Substitutions in a minibinder against homoserine kinase

The target was homoserine kinase from Verrucomicrobiota.

Target sequence: MALRPVTVRVPGTTANLGSGFDTLGIALGLHNRVRVTPTGRRGIAITSPLAPDAIEGATRMVAESARLFFRRTRSTPFGFDLHVAGDVPVARGLGSSTTVQLGCVAALNAIGGAGLAREALFDLVHELEGHPDNAAPATFGGFAVAGPVGKGARVLRFKVPAAARFVTLIPRFEVKTSDARRLLPAQYSKADLVHSLNRVALVTAAFAAGDLGALRGLFDDRVHQPYRAPLVPGLDRVIRAGVKAGAVGGWLSGSGSTIICLATENAAAVARAMQSRLKDSEVRILAPDAAGCVVEK

Starting binder: MKLILKYIGKKGQRMTLTIEEDDKNFYNDILNFLFVIAKDVKDDPKKFKKIKKLAKKVFKFAVKDGKISKRREEIYRHVFKAMF

This is the structural model for those sequences.
């Protein structure tokens, strides 16, 4: 039986939402399309137009994803080309690597007929990344609360109110996740721990209740943002400008460099205010994505 | 008074930050801007050493004049160690 190309649409994501480090994430109305084309030859090639050093890294990531998929499903491996197109910028804290990994395994699943449900595809990407905060919303859509339980992860999902607008300021500078994680301390005080538990619980409850107004003042993180701010000059200034213009709050998206403010009204004014503080940037006003990962024909 | 900080990275990426001199985040913004430059030039030992030296001077001045909170001082001490 001839193997056919498959395209998978995967949303970008914003993770952490302040103190929700490695736990909270939201799927955004910003997408990549991952096309996997079986070749009949051994090996994997990235056919997207990328710089040579980006191609090498992407190839390793795709090869690792494919090896895990074939091993876990006990499927006969096959060679393929992989092409990524779309809107999710690389190394900006919007889940670009997650879209490639999830798109890859979802495409291989569809091509080979391995029959994995979305939960199993999520499990593969969670294993590859080591944390569920991008993988969960990318797979399932919406607002996701996820954490390790046993050998896997538990995911609870909630709708994001349709009025939510994610005013997304994307600086020109990249931040690698590994660089951003290396800046975090090994230990935290009890006071910072308790503060973080309080904030994660309140943010989660506000989203679960669909009460975006209750989020005001809850994004003052003590876990990662203060330590990562040196990688994102103007972070606090941009967020303050957005909030002054009417945003509910703002945060560093994932490990950065993207800065997001949540607005329920006047998103254009919020966008202008944020960009006035860091002008060499792109600003997008994004709706939430409810669909998550979708196999297209 | 506004201060405009500009940097063009080795990949041609631009960063322009506008800050106010009397803003309580003034020194934080300058330090964070210098850290991004330091990271971008880490493969050039001469430039890296120069930026590291400048960042340390700004930090030392900000601490001595009481321009950085105790909490931010602790964070920067950690970040200096992790980055340099």
């Amino acid at each position: 039986m001839a193997l056919r190309p498959v395209t998978v649409r995967v949303p970008g994501t914003t993770a952490n939402l302040g103190s929700g480090f490695d736990t909270l994430g939201i799927a955004l109305g910003l997408h990549n399309r991952v096309r996997v084309t079986p070749t009949g030859r051994r090996g994997i090639a990235i056919t997207s137009p990328l710089a040579p050093d980006a191609i090498e890294g992407a190839t390793r990531m795709v090869a690792e994803s494919a090896r895990l998929f074939f091993r876990r499903t006990r499927s006969t491996p096959f060679g393929f080309d992989l092409h990524v197109a779309g809107d999710v910028p690389v190394a900006r804290g919007l889940g670009s690597s997650t879209t490639v990994q999830l798109g890859c395994v979802a495409a291989l699943n569809a091509i080979g007929g391995a029959g994995l449900a979305r939960e199993a595809l999520f499990d593969l990407v969670h294993e590859l990344e080591g944390h569920p905060d991008n993988a969960a919303p990318a797979t399932f859509g919406g607002f996701a609360v996820a954490g390790p339980v046993g050998k896997g992860a538990r995911v609870l999902r909630f709708k994001v109110p349709a009025a939510a607008r994610f005013v997304t300021l994307i600086p020109r500078f990249e931040v690698k996740t590994s660089d951003a994680r290396r800046l975090l301390p090994a230990q935290y005080s009890k006071a910072d721990l308790v503060h973080s538990l309080n904030r994660v619980a309140l943010v989660t409850a506000a989203f679960a209740a669909g009460d975006l107004g209750a989020l005001r003042g809850l994004f003052d993180d003590r876990v990662h943002q203060p330590y990562r701010a040196p990688l994102v000059p103007g972070l606090d200034r941009v967020i303050r400008a957005g909030v002054k213009a009417g945003a509910v709050g703002g945060w560093l998206s994932g490990s950065g460099s993207t800065i997001i403010c949540l607005a329920t009204e006047n998103a254009a004014a919020v966008a202008r205010a944020m960009q006035s503080r860091l002008k060499d940037s792109e600003v997008r006003i994004l709706a939430p994505d409810a669909a998550g990962c979708v196999v297209e024909k | 008074m506004k201060l405009i900080l500009k940097y063009i990275g080795k990949k041609g990426q631009r960063m322009t930050l506008t800050i106010e001199e009397d803003d309580k985040n003034f020194y934080n913004d300058i330090l964070n801007f210098l850290f991004v430059i330091a990271k971008d030039v880490k493969d050039d030992p001469k430039k890296f050493k120069k930026i590291k030296k400048l960042a340390k001077k700004v930090f030392k001045f900000a601490v001595k004049d009481g321009k950085i909170s105790k909490r931010r001082e602790e964070i920067y001490r950690h970040v200096f160690k992790a980055m340099f």

Every structure and every verdict on binding here came from computation, not measurement.

The first mutant carried Glu20→Gln + Asn25→Tyr + Asp29→Pro + Phe35→Ile, and predicted affinity fell. The binder's Glu20 and Asp29 had formed salt bridges with target Arg277 and Arg237, respectively, and losing these charge pairs probably hurt. Tyr25 found no lasting partner, while Ile35 still rested on target Pro230. The starting binder remained the working design.

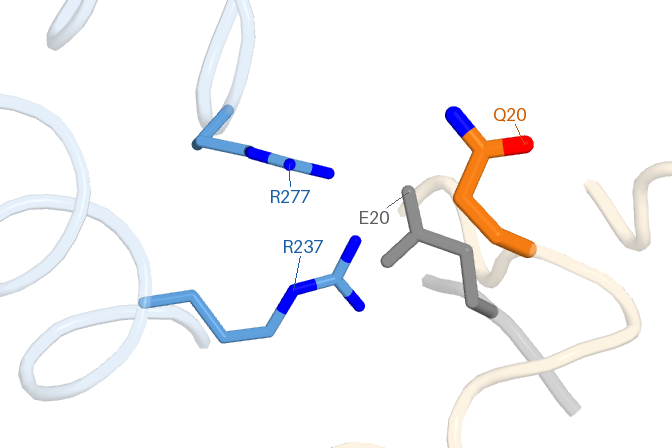
Glu20→Gln near target Arg237 and Arg277, with the old side chain gray, the new one orange and target residues blue. Each close-up shows one of several predicted models, with close polar atoms joined by dashes; the text goes by what most predictions agree on, which may be fewer bonds.

Phe26→Arg left predicted affinity about the same and was not kept. Both side chains only grazed target Arg237, suggesting that this position in the binder's first helix contributed little.

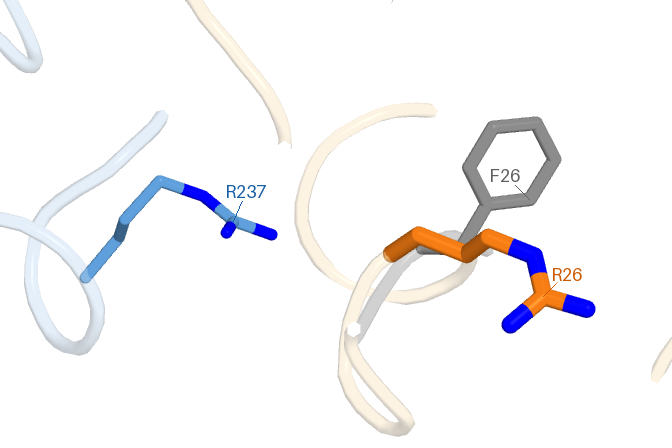
Phe26→Arg beside target Arg237.

With Lys11→Leu + Ile19→His + Glu20→Gln + Phe33→Ile, predicted affinity fell sharply, and the mutant was dropped. The binder's Ile19 had leaned on target Arg237, Glu20 had paired with target Arg277, and Phe33 had covered target Pro233. The mutant could not be placed reliably, so the damaging change was not identifiable.

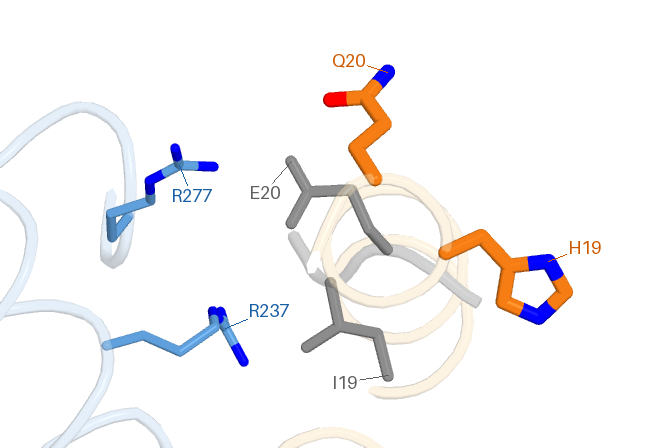
Glu20→Gln and Ile19→His with target Arg237 and Arg277.

Lys39→Tyr + Ala82→Val had a large positive predicted effect and gave the new working design. In the binder's first helix, Lys39 had formed a salt bridge with target Asp179. Tyrosine hydrogen-bonded to that aspartate instead, kept the contact with target Leu231, and also reached the target's Val175 and Lys176 backbone. Binder Lys42 took over the salt bridge, while Val82, like the alanine, sat against target Leu183. A ring with a polar tip seemed well suited to the mixed surface around Asp179, although neither substitution was tested alone.

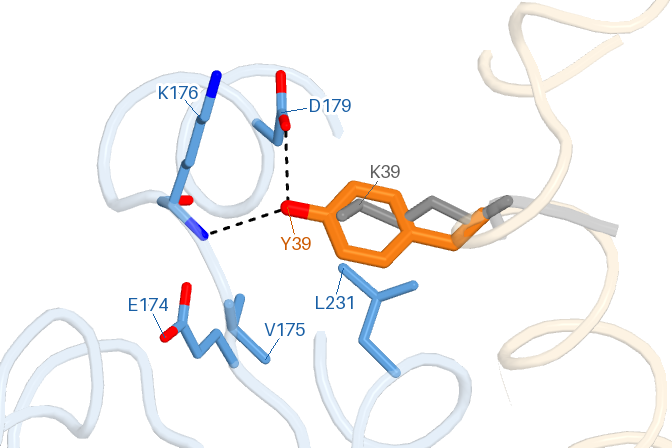
Lys39→Tyr among target Val175, Lys176, Asp179 and Leu231.

Ala55→Ile raised predicted affinity and was carried forward. Neither residue, in the binder's second helix, had a lasting target contact. Elsewhere, binder Val36 gained a backbone hydrogen bond with target Pro230, and binder Val79 met target Tyr227. The larger hydrophobic side chain may have helped indirectly, by adjusting how the helices fitted together.

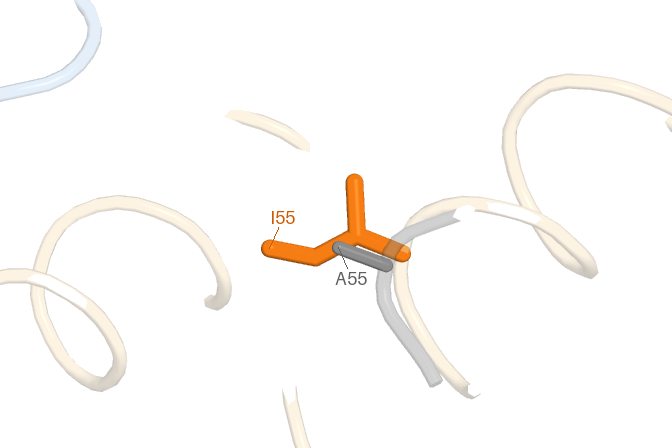
Ala55→Ile, with no target residue close enough to draw.

For Ile19→Val + Asp29→Ala + Phe33→Leu + Met83→Arg, the predicted effect was strongly negative, and the working design stood. Binder Ile19 and Asp29 had engaged target Arg237, Phe33 had lain against target Pro233, and Met83 had brushed target Leu231. Shrinking the first three and removing an acid plausibly weakened that patch, but no dependable model of the complex emerged.

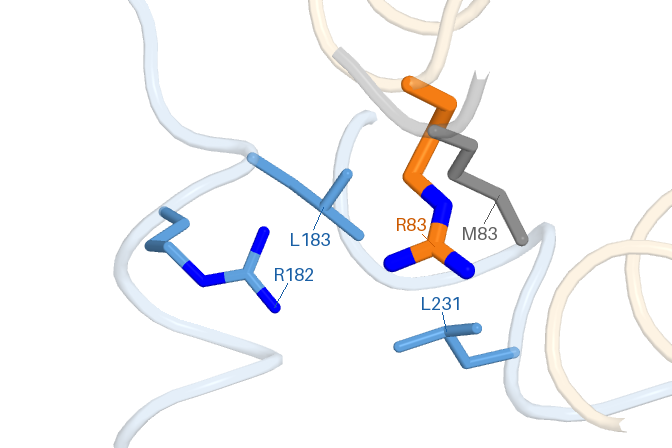
Met83→Arg near target Arg182, Leu183 and Leu231.

Lys53→Arg + Phe61→Tyr had an essentially neutral predicted effect and was set aside. Both were conservative changes in the binder's second helix, with no persistent target contact before or after.

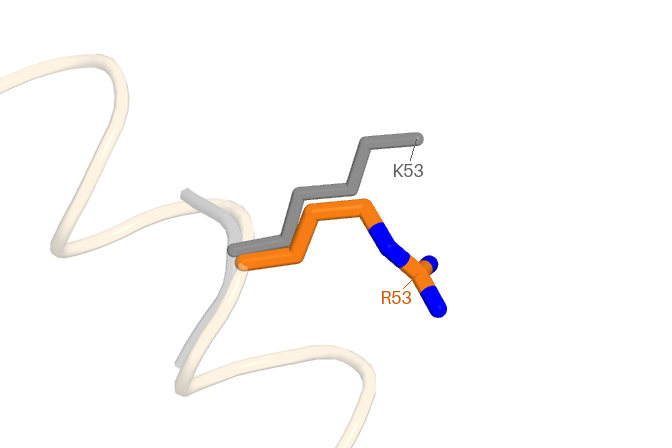
Lys53→Arg, with no target residue within drawing range.

Thr18→Glu left predicted affinity roughly level and was not adopted. On the binder's second strand, the glutamate kept a backbone hydrogen bond with target Arg277 and added salt bridges to target Arg277 and Lys279. Losses elsewhere, including the bond from binder Val36 to target Pro230, may have offset the gain. Exposed charge pairs also often yield little, because water competes for them.

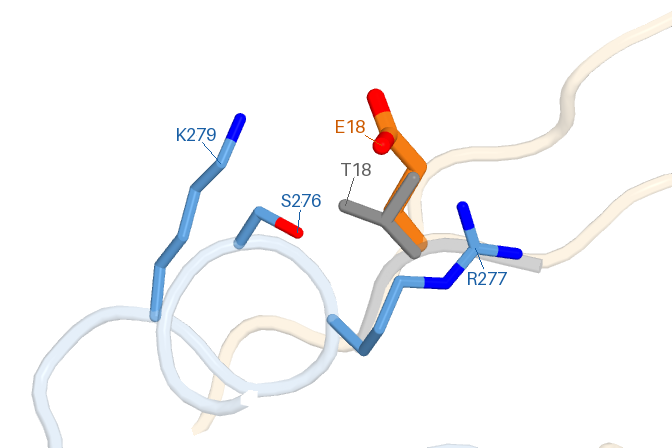
Thr18→Glu alongside target Ser276, Arg277 and Lys279.

After Lys24→Pro, predicted affinity hardly moved, and the working design was retained. This binder loop position had no steady partner on the target with either residue.

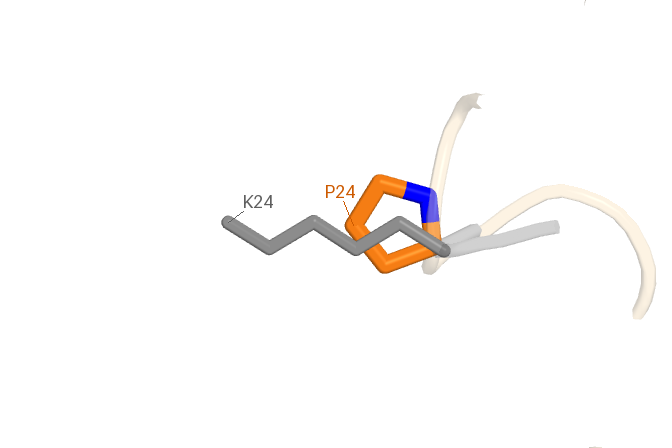
Lys24→Pro, with no target residue near enough to show.

Phe61→Tyr on its own was predicted to be about neutral and was not kept. The added hydroxyl found no target partner, and minor contact changes at binder Thr16 made no evident difference.

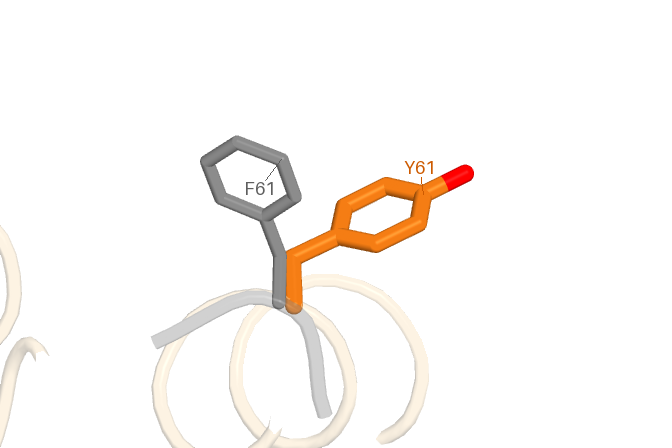
Phe61→Tyr, with no target residue close enough to appear.

Arg14→Lys + Asp29→Glu + Ile75→Leu + His78→Ile lowered predicted affinity greatly and was discarded. Binder Arg14 and Asp29 had formed salt bridges with target Asp280 and Arg237. In the third helix, Ile75 and His78 had both touched target Tyr227, and the histidine had hydrogen-bonded to the backbone of target Leu183. An isoleucine side chain cannot make that bond, but with four changes and no trustworthy placement, this remained only a possible cause.

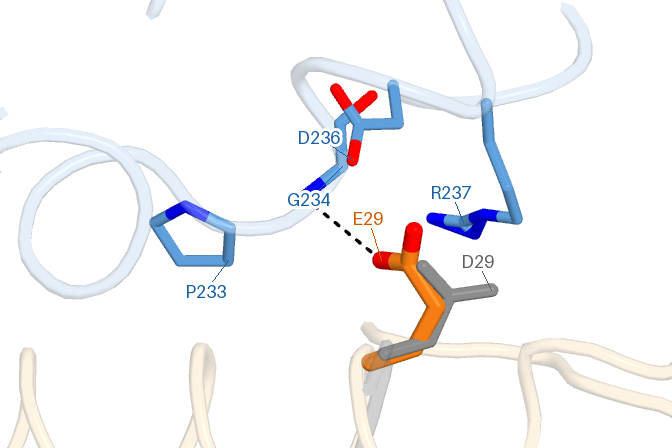
Asp29→Glu near target Pro233, Asp236 and Arg237.

With Thr18→Glu + Asn28→Pro + Val41→Asn + Asp65→Asn, predicted affinity rose, and this mutant became the working design. Binder residue 18 traded its backbone hydrogen bond with target Arg277 for one with target Arg237, while the other three positions stayed out of steady contact. Binder Thr16 lost its bonds to target Lys279 and Asp280, but Leu17 settled against target Arg237, and Lys11 and Arg14 gained backbone hydrogen bonds with target Arg172 and Asp280. Since Thr18→Glu alone had been neutral, the gain presumably needed at least one of the others, perhaps through this resettling of the strand.

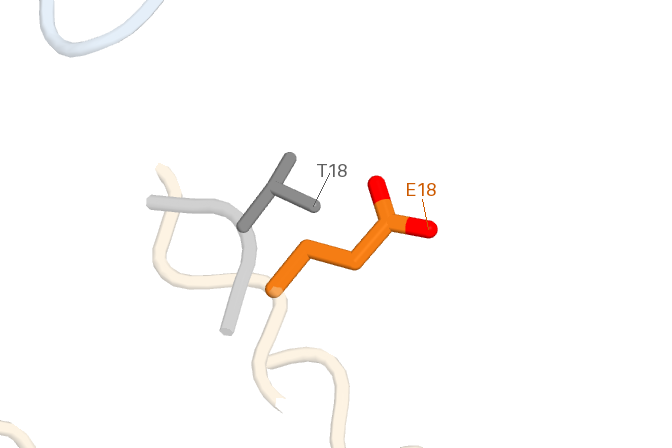
Thr18→Glu with the old binder laid onto the new pose and no target residue close enough to draw.

Glu18→Gln + Ile75→Lys + His78→Ala + Val82→Met had a large negative predicted effect and was rejected. Besides altering the strand, it replaced binder residues that had rested on the target's Pro226 and Tyr227 (Ile75), Pro185 and Tyr227 (His78), and Arg182 and Leu183 (Val82). Putting a charge on this mostly nonpolar surface and removing the histidine's hydrogen bond were plausible causes, though the new arrangement was too uncertain to read.

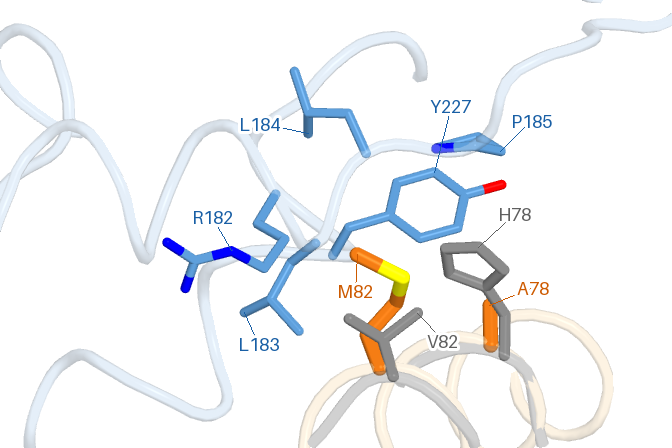
Val82→Met and His78→Ala, laid onto the earlier design's pose, near target Arg182, Leu183, Pro185 and Tyr227.

Under Leu17→Gln + Asn25→Gly + Lys42→Gly + Met83→Glu, predicted affinity fell steeply, so nothing was carried forward. The binder shifted. Gln17 gave up the leucine's hold on target Arg237, Gly25 exchanged contact with target Arg240 for a backbone bond to Arg237, and Gly42 lost a faint contact with target Asp179. New salt bridges, including one from binder Glu83 to target Arg182, evidently did not compensate.

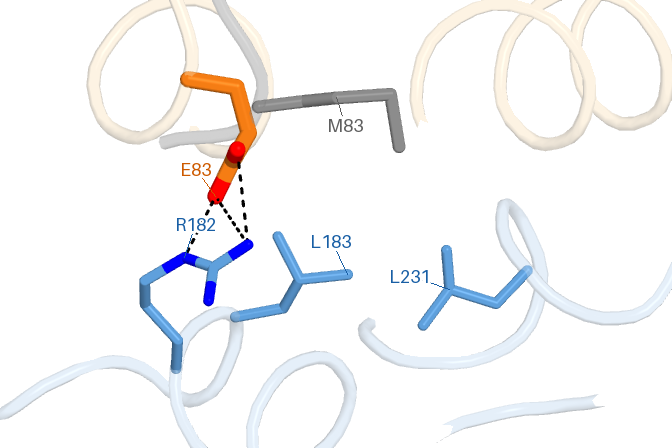
Met83→Glu with target Arg182, Leu183 and Leu231.

Leu17→Ala alone produced a large fall in predicted affinity, and leucine stayed. Alanine no longer reached target Arg237, and binder Tyr7, Lys11 and Gln13 lost contacts around target Arg172 and Phe173, although Thr16 regained bonds to target Asp280. The leucine's bulk thus appeared to help seat the strand, which also fitted the result for the mutant containing Gln17.

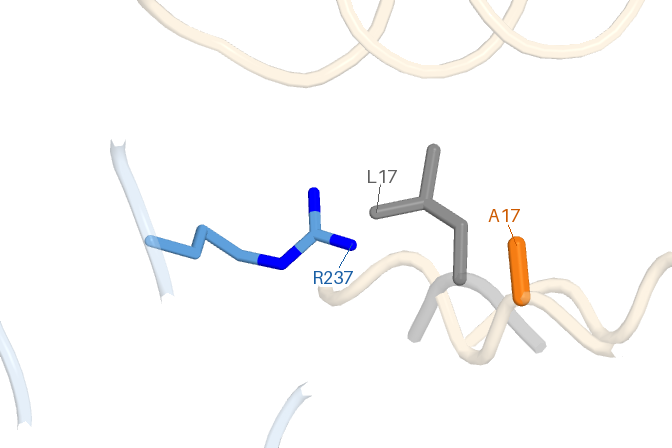
Leu17→Ala beside target Arg237.

The predicted effect of Tyr7→Phe + Gln13→Met + Asp40→Glu + Val79→Glu was strongly negative, leaving the working design unchanged. The first three binder positions had bordered target Phe173, Asp40 only marginally, while Val79 had nestled against target Tyr227 and Pro230. Burying a carboxylate at that nonpolar site would probably be costly, but no reliable complex was available to confirm it.

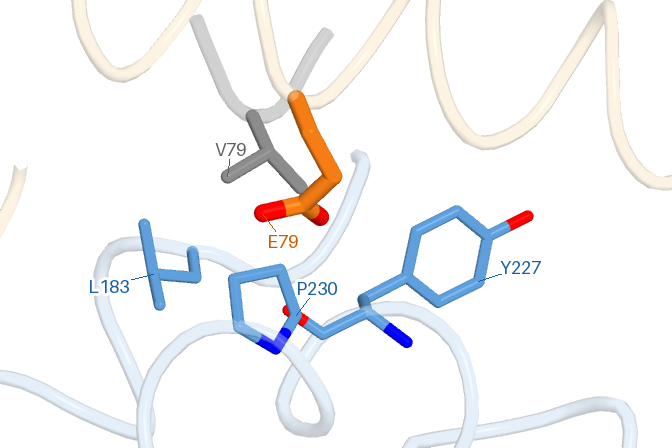
Val79→Glu among target Leu183, Tyr227 and Pro230.

Gln13→Arg + Arg14→Pro + Phe35→Leu + Arg71→Glu sent predicted affinity far down and was not kept. The binder sat differently, with residue 13 moving from the target's Arg172 and Phe173 to its like-charged Arg222. Pro14, which lacks a backbone amide hydrogen, lost the bond to target Asp280, and Leu35 only skimmed target Pro230. Glu71 paired with target Arg182, whereas Arg71 had paired with target Asp192. Any of these substitutions could have driven the move.

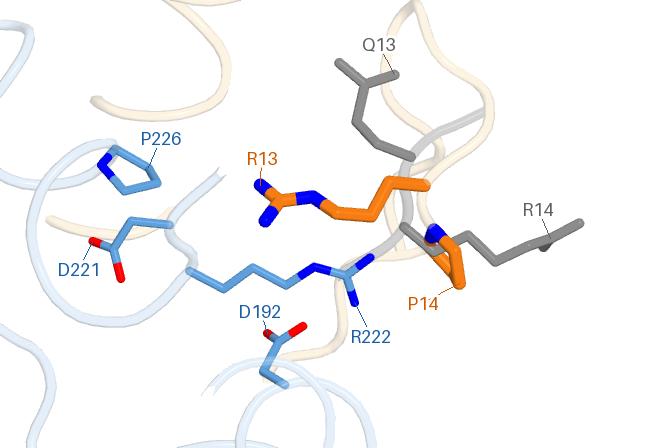
Gln13→Arg and Arg14→Pro, with the old binder laid onto the new pose, near target Asp192, Asp221, Arg222 and Pro226.

The best design overall carried Thr18→Glu + Asn28→Pro + Lys39→Tyr + Val41→Asn + Ala55→Ile + Asp65→Asn + Ala82→Val. Its interface was modelled with confidence, and its predicted affinity was far above that of the starting binder.

Final binder: MKLILKYIGKKGQRMTLEIEEDDKNFYPDILNFLFVIAYDNKDDPKKFKKIKKLIKKVFKFAVKNGKISKRREEIYRHVFKVMF

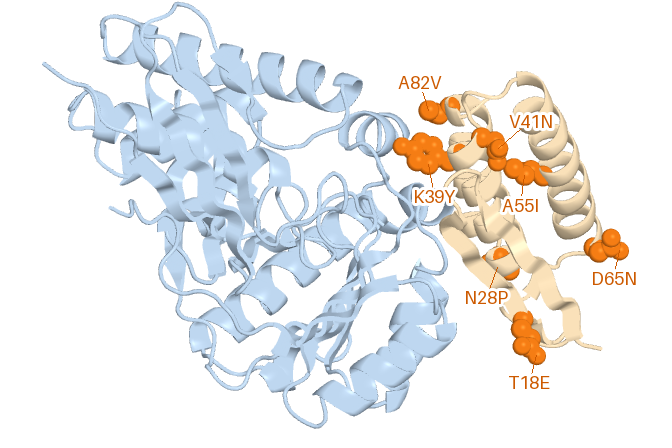
The whole final complex, with the target pale blue, the binder pale orange and side chains that differ from the start as orange spheres.

The predictions favored a binder that covered the target's Leu183 and its stretch from Pro226 to Pro233 with nonpolar side chains: Phe35 and Val36 in the first helix, and Ile75, Val79 and Val82 in the third. Beside these sat rings able to hydrogen-bond, Tyr39 facing target Asp179 and His78 facing the backbone of target Leu183. Target Arg237 was best met by an acid at binder position 29 and a bulky hydrophobic residue at 17, while binder Arg14 and Arg71 faced target Asp280 and Asp192. Single substitutions supported only Leu17 and, away from the interface, Ile55; the other preferences were inferred from contacts and grouped changes.

The predictions argued against shortening binder Leu17, and against combinations that removed acids facing the target's arginines, replaced His78 or put charges at 75 or 79. Extra salt bridges alone did not ensure higher predicted affinity.